Fitting a helical minibinder to a hemerythrin-like domain

This site on a hemerythrin-like domain-containing protein from Azospirillum poses a mixed chemical problem. Its helices expose leucine, valine and isoleucine close to acidic and basic side chains, so a binder has to cover nonpolar surface while leaving charged groups with water or a partner.

Target sequence: MASVTVSTTLYRDHHASVGQLVDRIESQLAAPSVASDPASLIATVRELFGIFAVHLSLEDSALYPRLLAHRDTRLRSTAARFQAEMGDLRGRFDLYRTRWPGPVAVAKDPAAFVRETRDVVAALKHRIGREDRELYDLIDRAGLASVA

Starting binder, 94 residues: NRIERELYRYLDRVERILRRIRRGGEDPAEDLAEAFRELKAVERLARKFRTEPDDWGYFRRAQKRYVQLLKLFLDAEERVEAARRRRRRRRRRR

Backbone model:
Amino acid sequence: MASVTVSTTLYRDHHASVGQLVDRIESQLAAPSVASDPASLIATVRELFGIFAVHLSLEDSALYPRLLAHRDTRLRSTAARFQAEMGDLRGRFDLYRTRWPGPVAVAKDPAAFVRETRDVVAALKHRIGREDRELYDLIDRAGLASVA
Amino acid sequence: NRIERELYRYLDRVERILRRIRRGGEDPAEDLAEAFRELKAVERLARKFRTEPDDWGYFRRAQKRYVQLLKLFLDAEERVEAARRRRRRRRRRR
């Protein structure tokens, strides 16, 4: 049972990078021409999921093992809940990526691509906001308590 | 390819910095800051891939190593923080 201090700095930095890309995607989705000219949206979505895959891999291999073994019961239970919820979200992200692998698929139904992109990006944005407020803040507070 | 080579150069630099921290380098806090800046350079380079058909697929080996180095960075962060706590405890007792 580890009482190791867990830093959130790197994970929050990934969230900042993801947030910048989400903001760009939201602007692209607001353009009236997005369905008829989706190339920029396609590229930005690829950039987002590329960075997000690294972030998730790091959370799975480094963050969650540390939190699930942590001495603080609130951290353990909160981490277990967030990890379980990510399983469902990952399935949703995987289905989206399978349906929209590139421009040929998008060209067959651009309106559906735009709708589904809006939905999946909203889910991702909601999740990282919850992580910041509920999981990462709890980690930071637990770190301060152990120093004191 | 050229982008993969460039990513490996940044990753090699991160690894060298982390080894320096492990060996007890002179300024571990500055070494961590330097390593973090280099890891950010990898991220920026990967973001410029939006025009490539499979940006992280091209870098499967680099991505695996990148995640490994991120984990080593986190380990180094923990070690440096533990050392800082030991020094603060010694000063408080004085």

Every structure and every effect on binding described here was computed, and none was measured. Each design was made by changing the current lead, meaning the best binder up to that point, and was judged against it.

1. Glu52Gln+Leu74Ala changed a helix 2 glutamate that grazed target Arg46 and a helix 3 leucine nestled against target Leu10, Tyr11 and Leu58. Here the pair sharply lowered predicted binding. Gln52 stayed marginal, while Ala74 only brushed target Leu10 and Arg66. Lost nonpolar packing at position 74 was the likelier cause, although neither change was tested alone.

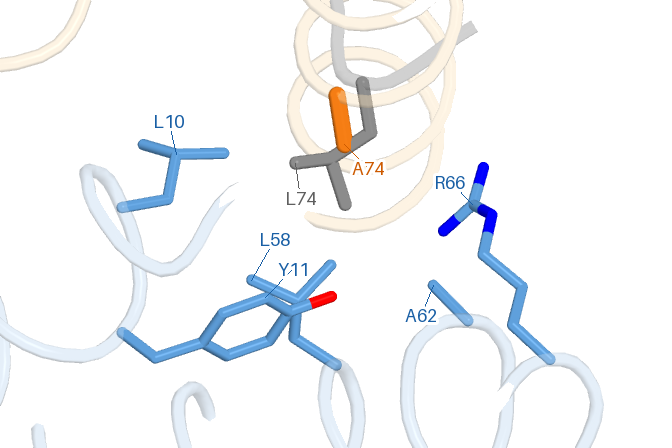
Leu74Ala beside target Leu10, Tyr11 and Leu58, with the old side chain gray, the new one orange and target residues blue. Here and below, any dashes link polar atoms that lie close in one sampled model; a bond that most other predictions lack is treated as absent in the text.

2. Glu78Asp shortened a helix 3 residue that lay against target Val4 and formed a salt bridge with target Arg66. Relative to the current lead, it made a poorer predicted binder. Asp78 kept the salt bridge but lost Val4, suggesting that charge alone could not make up for the shorter reach.

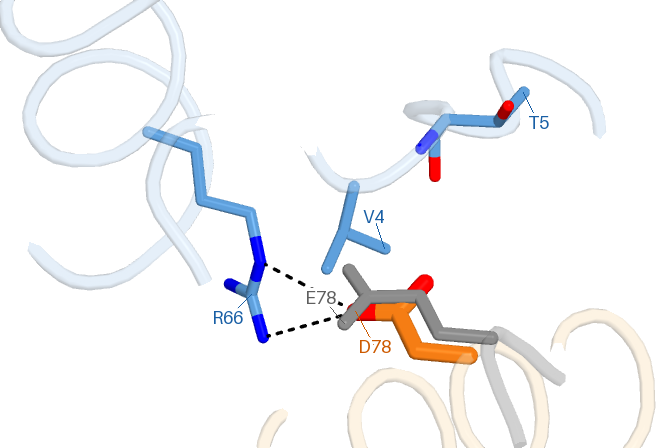
Glu78Asp with target Val4, Thr5 and Arg66.

3. Leu70Glu put an acid in place of a helix 3 leucine resting on target Leu10 and Leu58. The computed binding call was a large loss. No reliable binding geometry emerged, so the new contacts were unknown. Burying a carboxylate against two leucines would plausibly strip away its water with little in return.

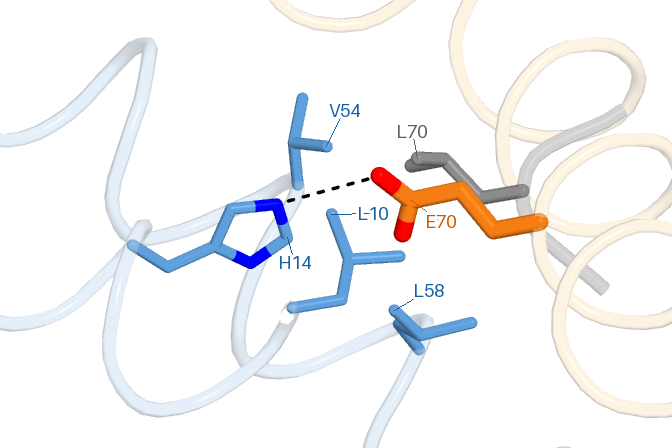
Leu70Glu with target Leu10, His14, Val54 and Leu58.

4. Leu70Phe offered the same target leucines an aromatic ring. With this change, the target was predicted to find the binder a far looser partner. Again the complex could not be modelled with confidence. Being hydrophobic was apparently not enough, and the size and shape of leucine probably mattered too.

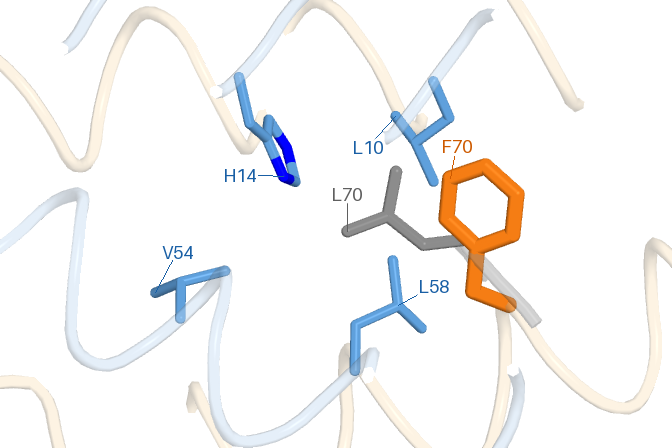
Leu70Phe with target Leu10, His14, Val54 and Leu58.

5. Arg50Ser trimmed a helix 2 arginine that skimmed target Ala43 and Arg46. Predicted affinity stood above that of the current lead, and the change was carried forward. Ser50 made no lasting contact with the target, so no new interaction explained the gain. Removing a positive charge near target Arg46 may have eased repulsion.

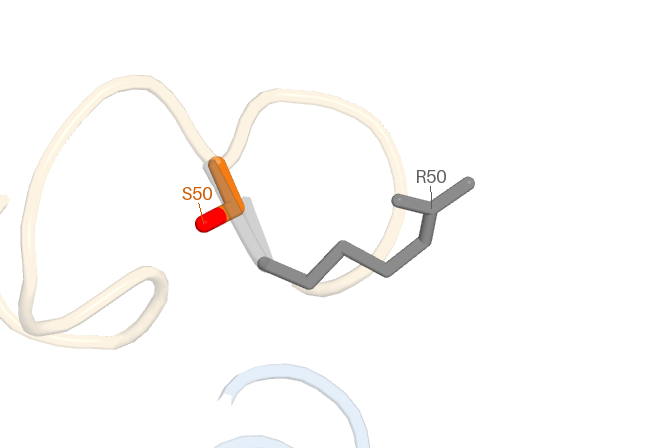
Arg50Ser with the old binder laid onto the new pose, and no target residue near enough to draw.

6. Pro53Trp placed a large ring at a loop position that only just reached target Arg46. The expectation from the model was essentially unchanged binding, and the lead kept its proline. Trp53 also merely grazed Arg46, so its extra surface seemed to go unused.

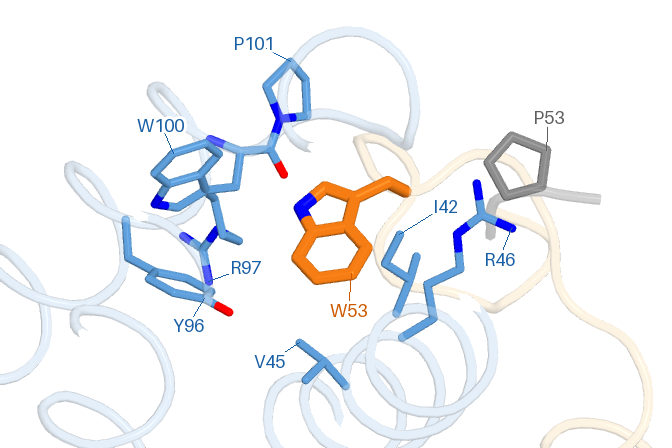
Pro53Trp near target Val45, Arg46 and Pro101, with the old binder laid onto the new pose.

7. Lys40Ala+Glu43Asp changed two helix 2 residues that both hydrogen-bonded to target Ser17. Lys40 also formed a salt bridge with target Asp13, while Glu43 sat near that same acid and leaned on target Ile51. Here the pair greatly lowered predicted binding, and no trustworthy pose remained. Removing the lysine while keeping an acid near Asp13 may have left repulsion uncompensated, but shortening residue 43 could also have contributed.

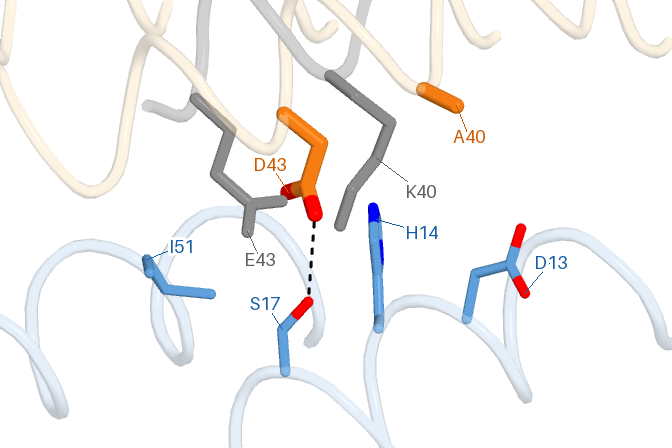
Lys40Ala+Glu43Asp with target Asp13, Ser17 and Ile51.

8. Leu74Lys+Glu78Ala replaced the leucine covering target Leu10, Tyr11 and Leu58 and the glutamate paired with target Arg66. Relative to the current lead, this made a much poorer predicted binder. Lys74 touched target Tyr11 and Ala62 and hydrogen-bonded to the backbone of target Ser7, but it left both leucines. Ala78 scarcely reached target Val4. The lost packing, the lost salt bridge or both could have been responsible.

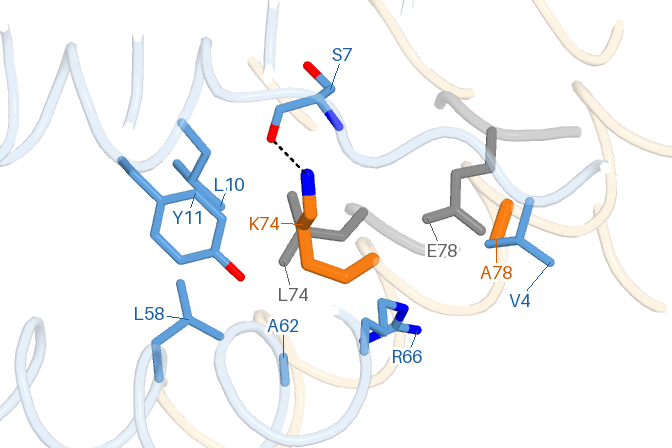
Leu74Lys+Glu78Ala with target Ser7, Leu10, Tyr11, Leu58 and Arg66.

9. Asp12Gly+Thr51Ala changed residues in helices 1 and 2, neither in steady contact with the target. The computed call was a gain, and both changes joined the lead. Gly12 stayed off the interface, Ala51 lightly touched target Ala43, Arg46 and Glu47, and binder Pro53 now rested on Arg46. A small, helix-friendly alanine may have let this end of helix 2 settle closer, though its share of the gain was not isolated.

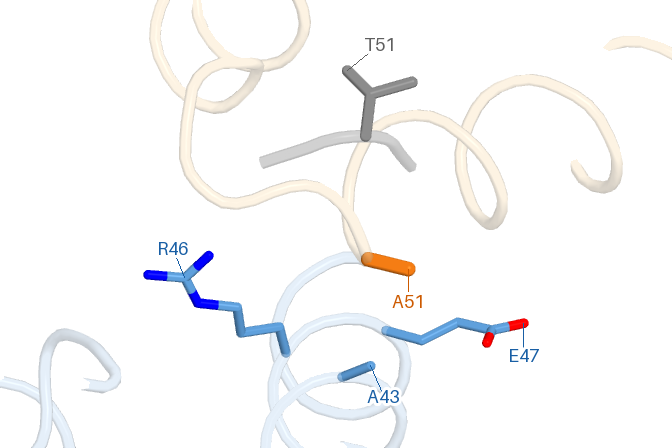
Thr51Ala with target Ala43, Arg46 and Glu47, the old binder laid onto the new pose.

10. Glu43Gln+Pro53Ala neutralized the acid that hydrogen-bonded to target Ser17 beside target Asp13, and replaced the proline resting on target Arg46. The target was predicted to find this binder a tighter partner, so both changes were kept. Gln43 retained the Ser17 bond and lay against target Ile51. The backbone of binder Ala53 and Asp54 now hydrogen-bonded to Arg46, and binder Trp56 gained packing against target Val45 and Arg97. The amide probably relieved charge repulsion, and losing proline may have let the loop adjust, but either could have carried the gain.

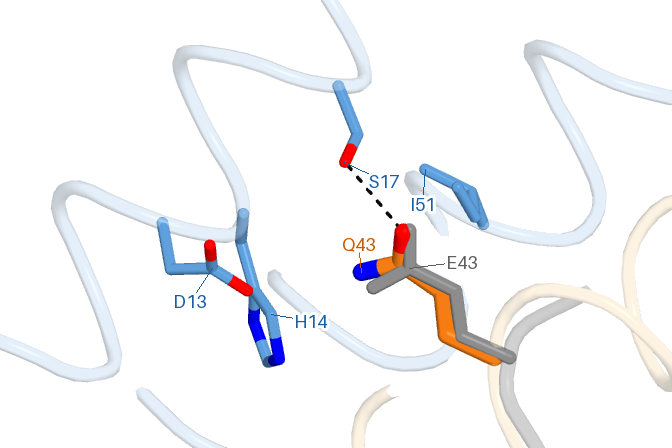
Glu43Gln with target Asp13, His14, Ser17 and Ile51.

11. Lys71Arg exchanged one base for another where helix 3 met target Ser61. Predicted affinity stood about level with that of the current lead, which kept its lysine. Arg71 made the same contact, and its guanidinium group apparently found nothing extra to bind.

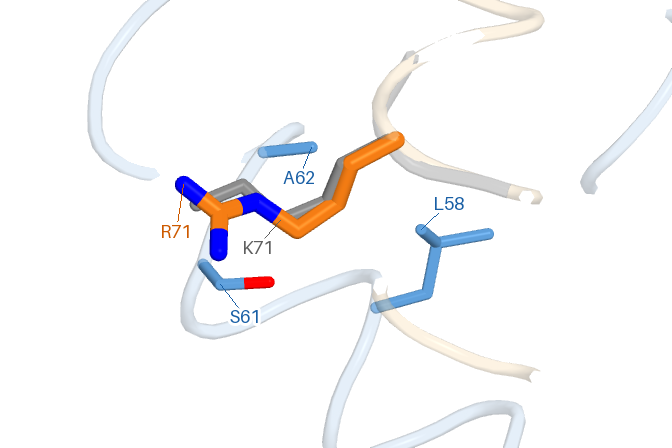
Lys71Arg with target Leu58, Ser61 and Ala62.

12. Phe36Arg+Leu39Val replaced a helix 2 ring lying over target Leu10 and Asp13, along with a leucine that had no steady target contact. The model's expectation was weaker binding. Neither new residue held on to the target, and binder Lys40 lost its salt bridge to Asp13. An arginine near that acid might look attractive, but no pairing formed. Losing the ring's packing was the simplest explanation, though Val39 might have altered the binder's own packing.

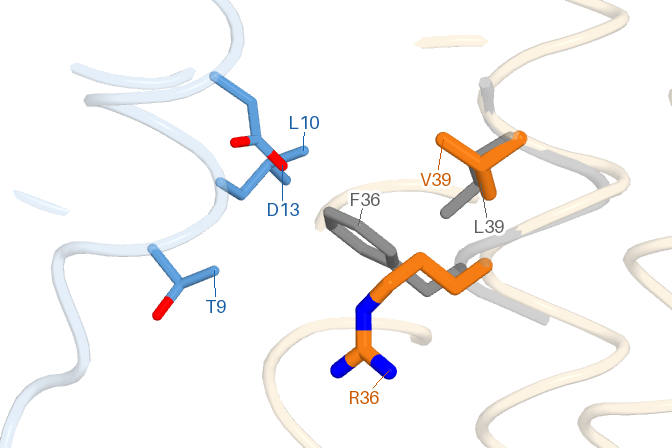
Phe36Arg+Leu39Val with target Thr9, Leu10 and Asp13.

13. Lys40Arg changed the salt-bridge partner of target Asp13. Here predicted binding held steady, and the change was not adopted. Arg40 kept the bridge and also lay against Asp13, suggesting that either long, positive side chain could do this job.

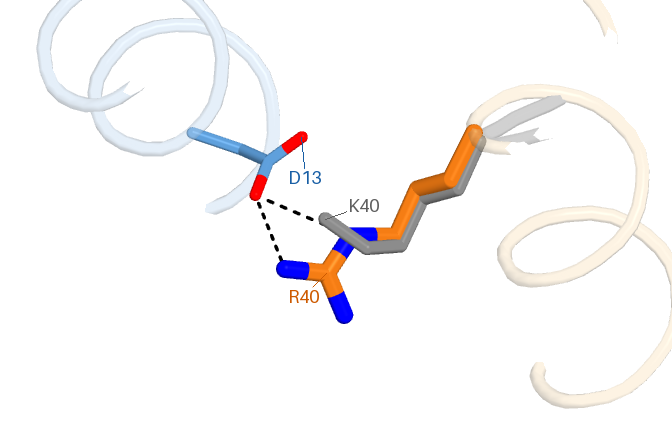
Lys40Arg with target Asp13.

14. Asp55Ser+Phe73Tyr altered a loop residue at the fringe of target Arg46 and Pro101 and a helix 3 ring that grazed target Leu10. Relative to the current lead, the predicted binder was roughly equivalent, so the lead stayed. Ser55 remained peripheral, while Tyr73 settled onto Leu10. That added contact brought no evident benefit to the pair.

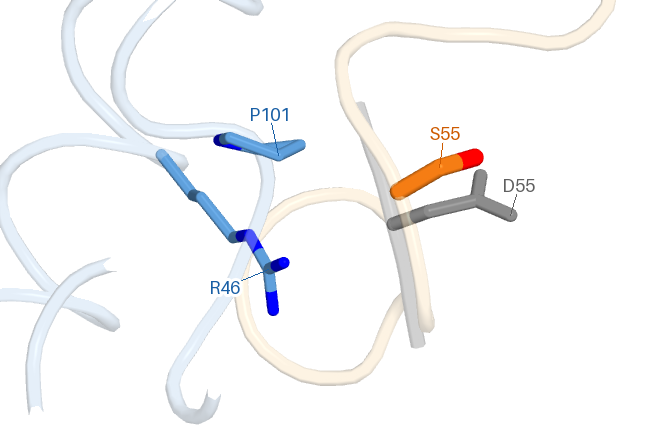
Asp55Ser with target Arg46 and Pro101.

15. Arg47Tyr+Asp54Trp changed a helix 2 arginine that stretched over target Leu21 and Ile51 and formed a salt bridge with target Glu47, despite target Arg24 nearby. It also changed a loop aspartate whose backbone bonded to target Arg46. The computed call was a heavy loss. Tyr47 kept only Ile51. Trp54 found target Ile42, Arg46 and Pro101, but the backbone bonds from binder positions 53 and 54 disappeared. The new aromatic packing seemingly could not repay what was lost at the two sites.

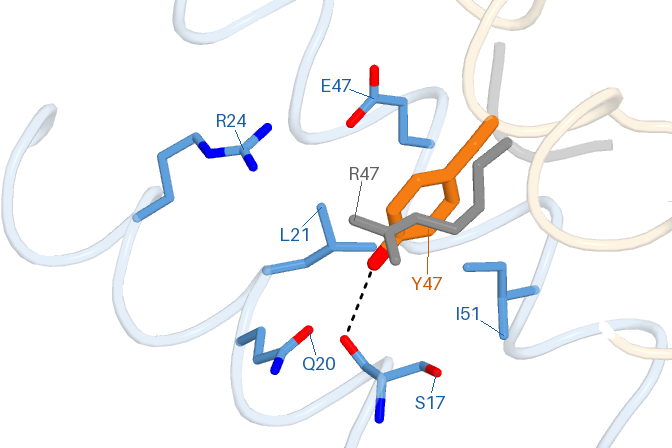
Arg47Tyr with target Leu21, Arg24, Glu47 and Ile51.

16. Lys71Arg+Leu74Glu combined the earlier swap beside target Ser61 with an acid in place of the leucine on target Leu10, Tyr11 and Leu58. The target was predicted to find this a much looser partner. Arg71 still met Ser61. Glu74 touched Leu10, hydrogen-bonded to Tyr11 and formed a salt bridge with target Arg66, but it lost Leu58. Since Lys71Arg alone had been neutral, Leu74Glu was the probable cause. Its new polar bonds likely failed to cover the cost of placing a charge on a nonpolar patch.

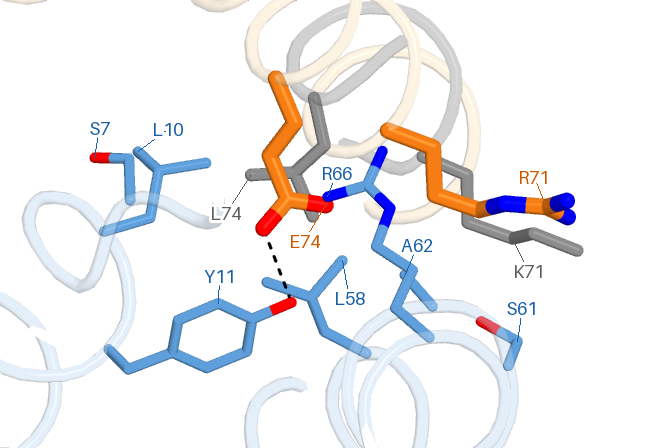
Lys71Arg+Leu74Glu with target Leu10, Tyr11, Leu58, Ser61 and Arg66.

17. Glu78Gln removed the charge that paired with target Arg66 while preserving side-chain length. Predicted affinity stood level with that of the current lead, which kept its glutamate. Gln78 gave up the salt bridge and rested on target Val4. Taken with the loss for aspartate, this suggested that length counted for more than charge here.

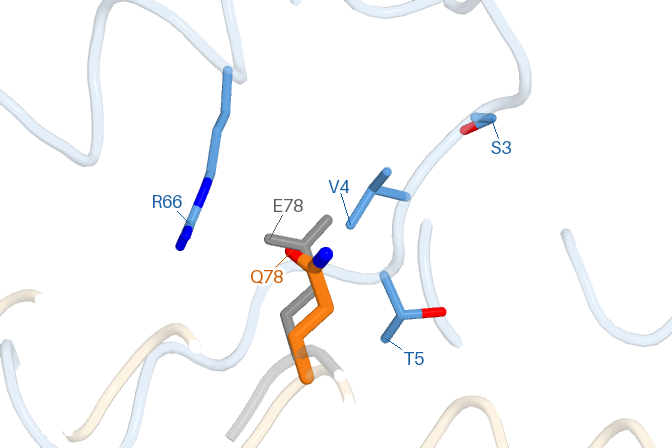
Glu78Gln with target Val4, Thr5 and Arg66.

18. Leu74Tyr+Arg85Lys enlarged the residue on target Leu10, Tyr11 and Leu58, and replaced a helix 3 arginine that hydrogen-bonded to target Thr5 and lay against target Val147. The model's expectation was greatly weakened binding, with no dependable pose to inspect. Tyrosine may have been too bulky for the leucine's place, but a cost from Lys85 could not be excluded.

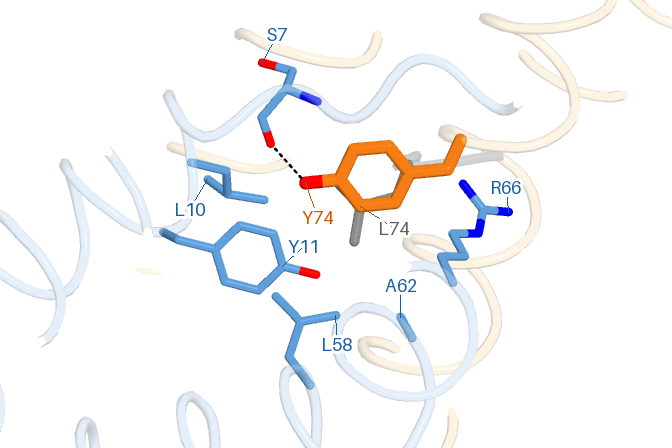
Leu74Tyr with target Leu10, Tyr11, Leu58 and Arg66.

The best binder overall was design 10, which carried Asp12Gly+Glu43Gln+Arg50Ser+Thr51Ala+Pro53Ala. It was predicted to bind far better than the starting binder, with a confidently modelled interface.

Final sequence: NRIERELYRYLGRVERILRRIRRGGEDPAEDLAEAFRELKAVQRLARKFSAEADDWGYFRRAQKRYVQLLKLFLDAEERVEAARRRRRRRRRRR

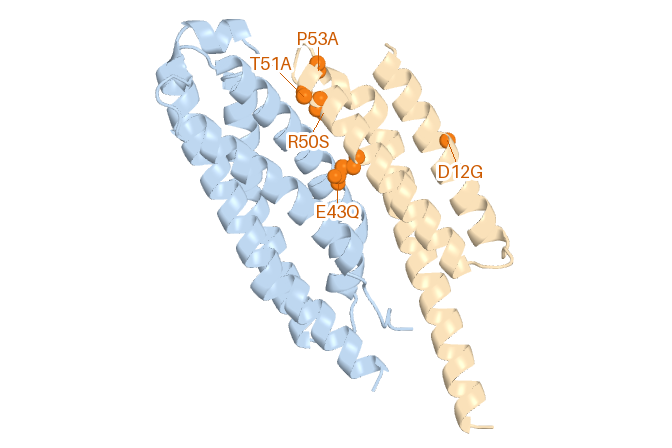
The final complex, with the target pale blue, the binder pale orange and side chains that differ from the start as orange spheres.

For this target, the predictions favored leucine at binder positions 70 and 74, covering the patch around target Leu10 and Leu58. Glutamate or phenylalanine at 70 was very costly, as was every design with alanine, lysine, glutamate or tyrosine at 74, although those all carried a second change. Around that core, they favored a long side chain at 78, either glutamate or glutamine, and accepted lysine or arginine at 40 and 71. Paired changes also pointed to keeping Phe36 over target Leu10 and Arg47 opposite target Glu47, and to a neutral glutamine at 43 for bonding to target Ser17.

Near target Arg46, the predictions favored small residues at binder positions 50, 51 and 53, with the loop backbone supplying hydrogen bonds and Trp56 lying against target Val45, Tyr96, Arg97 and Pro101. They argued against putting charge or extra bulk on the leucine patch, leaving an uncompensated acid beside target Asp13, and trading well-fitted nonpolar packing for added polar contacts.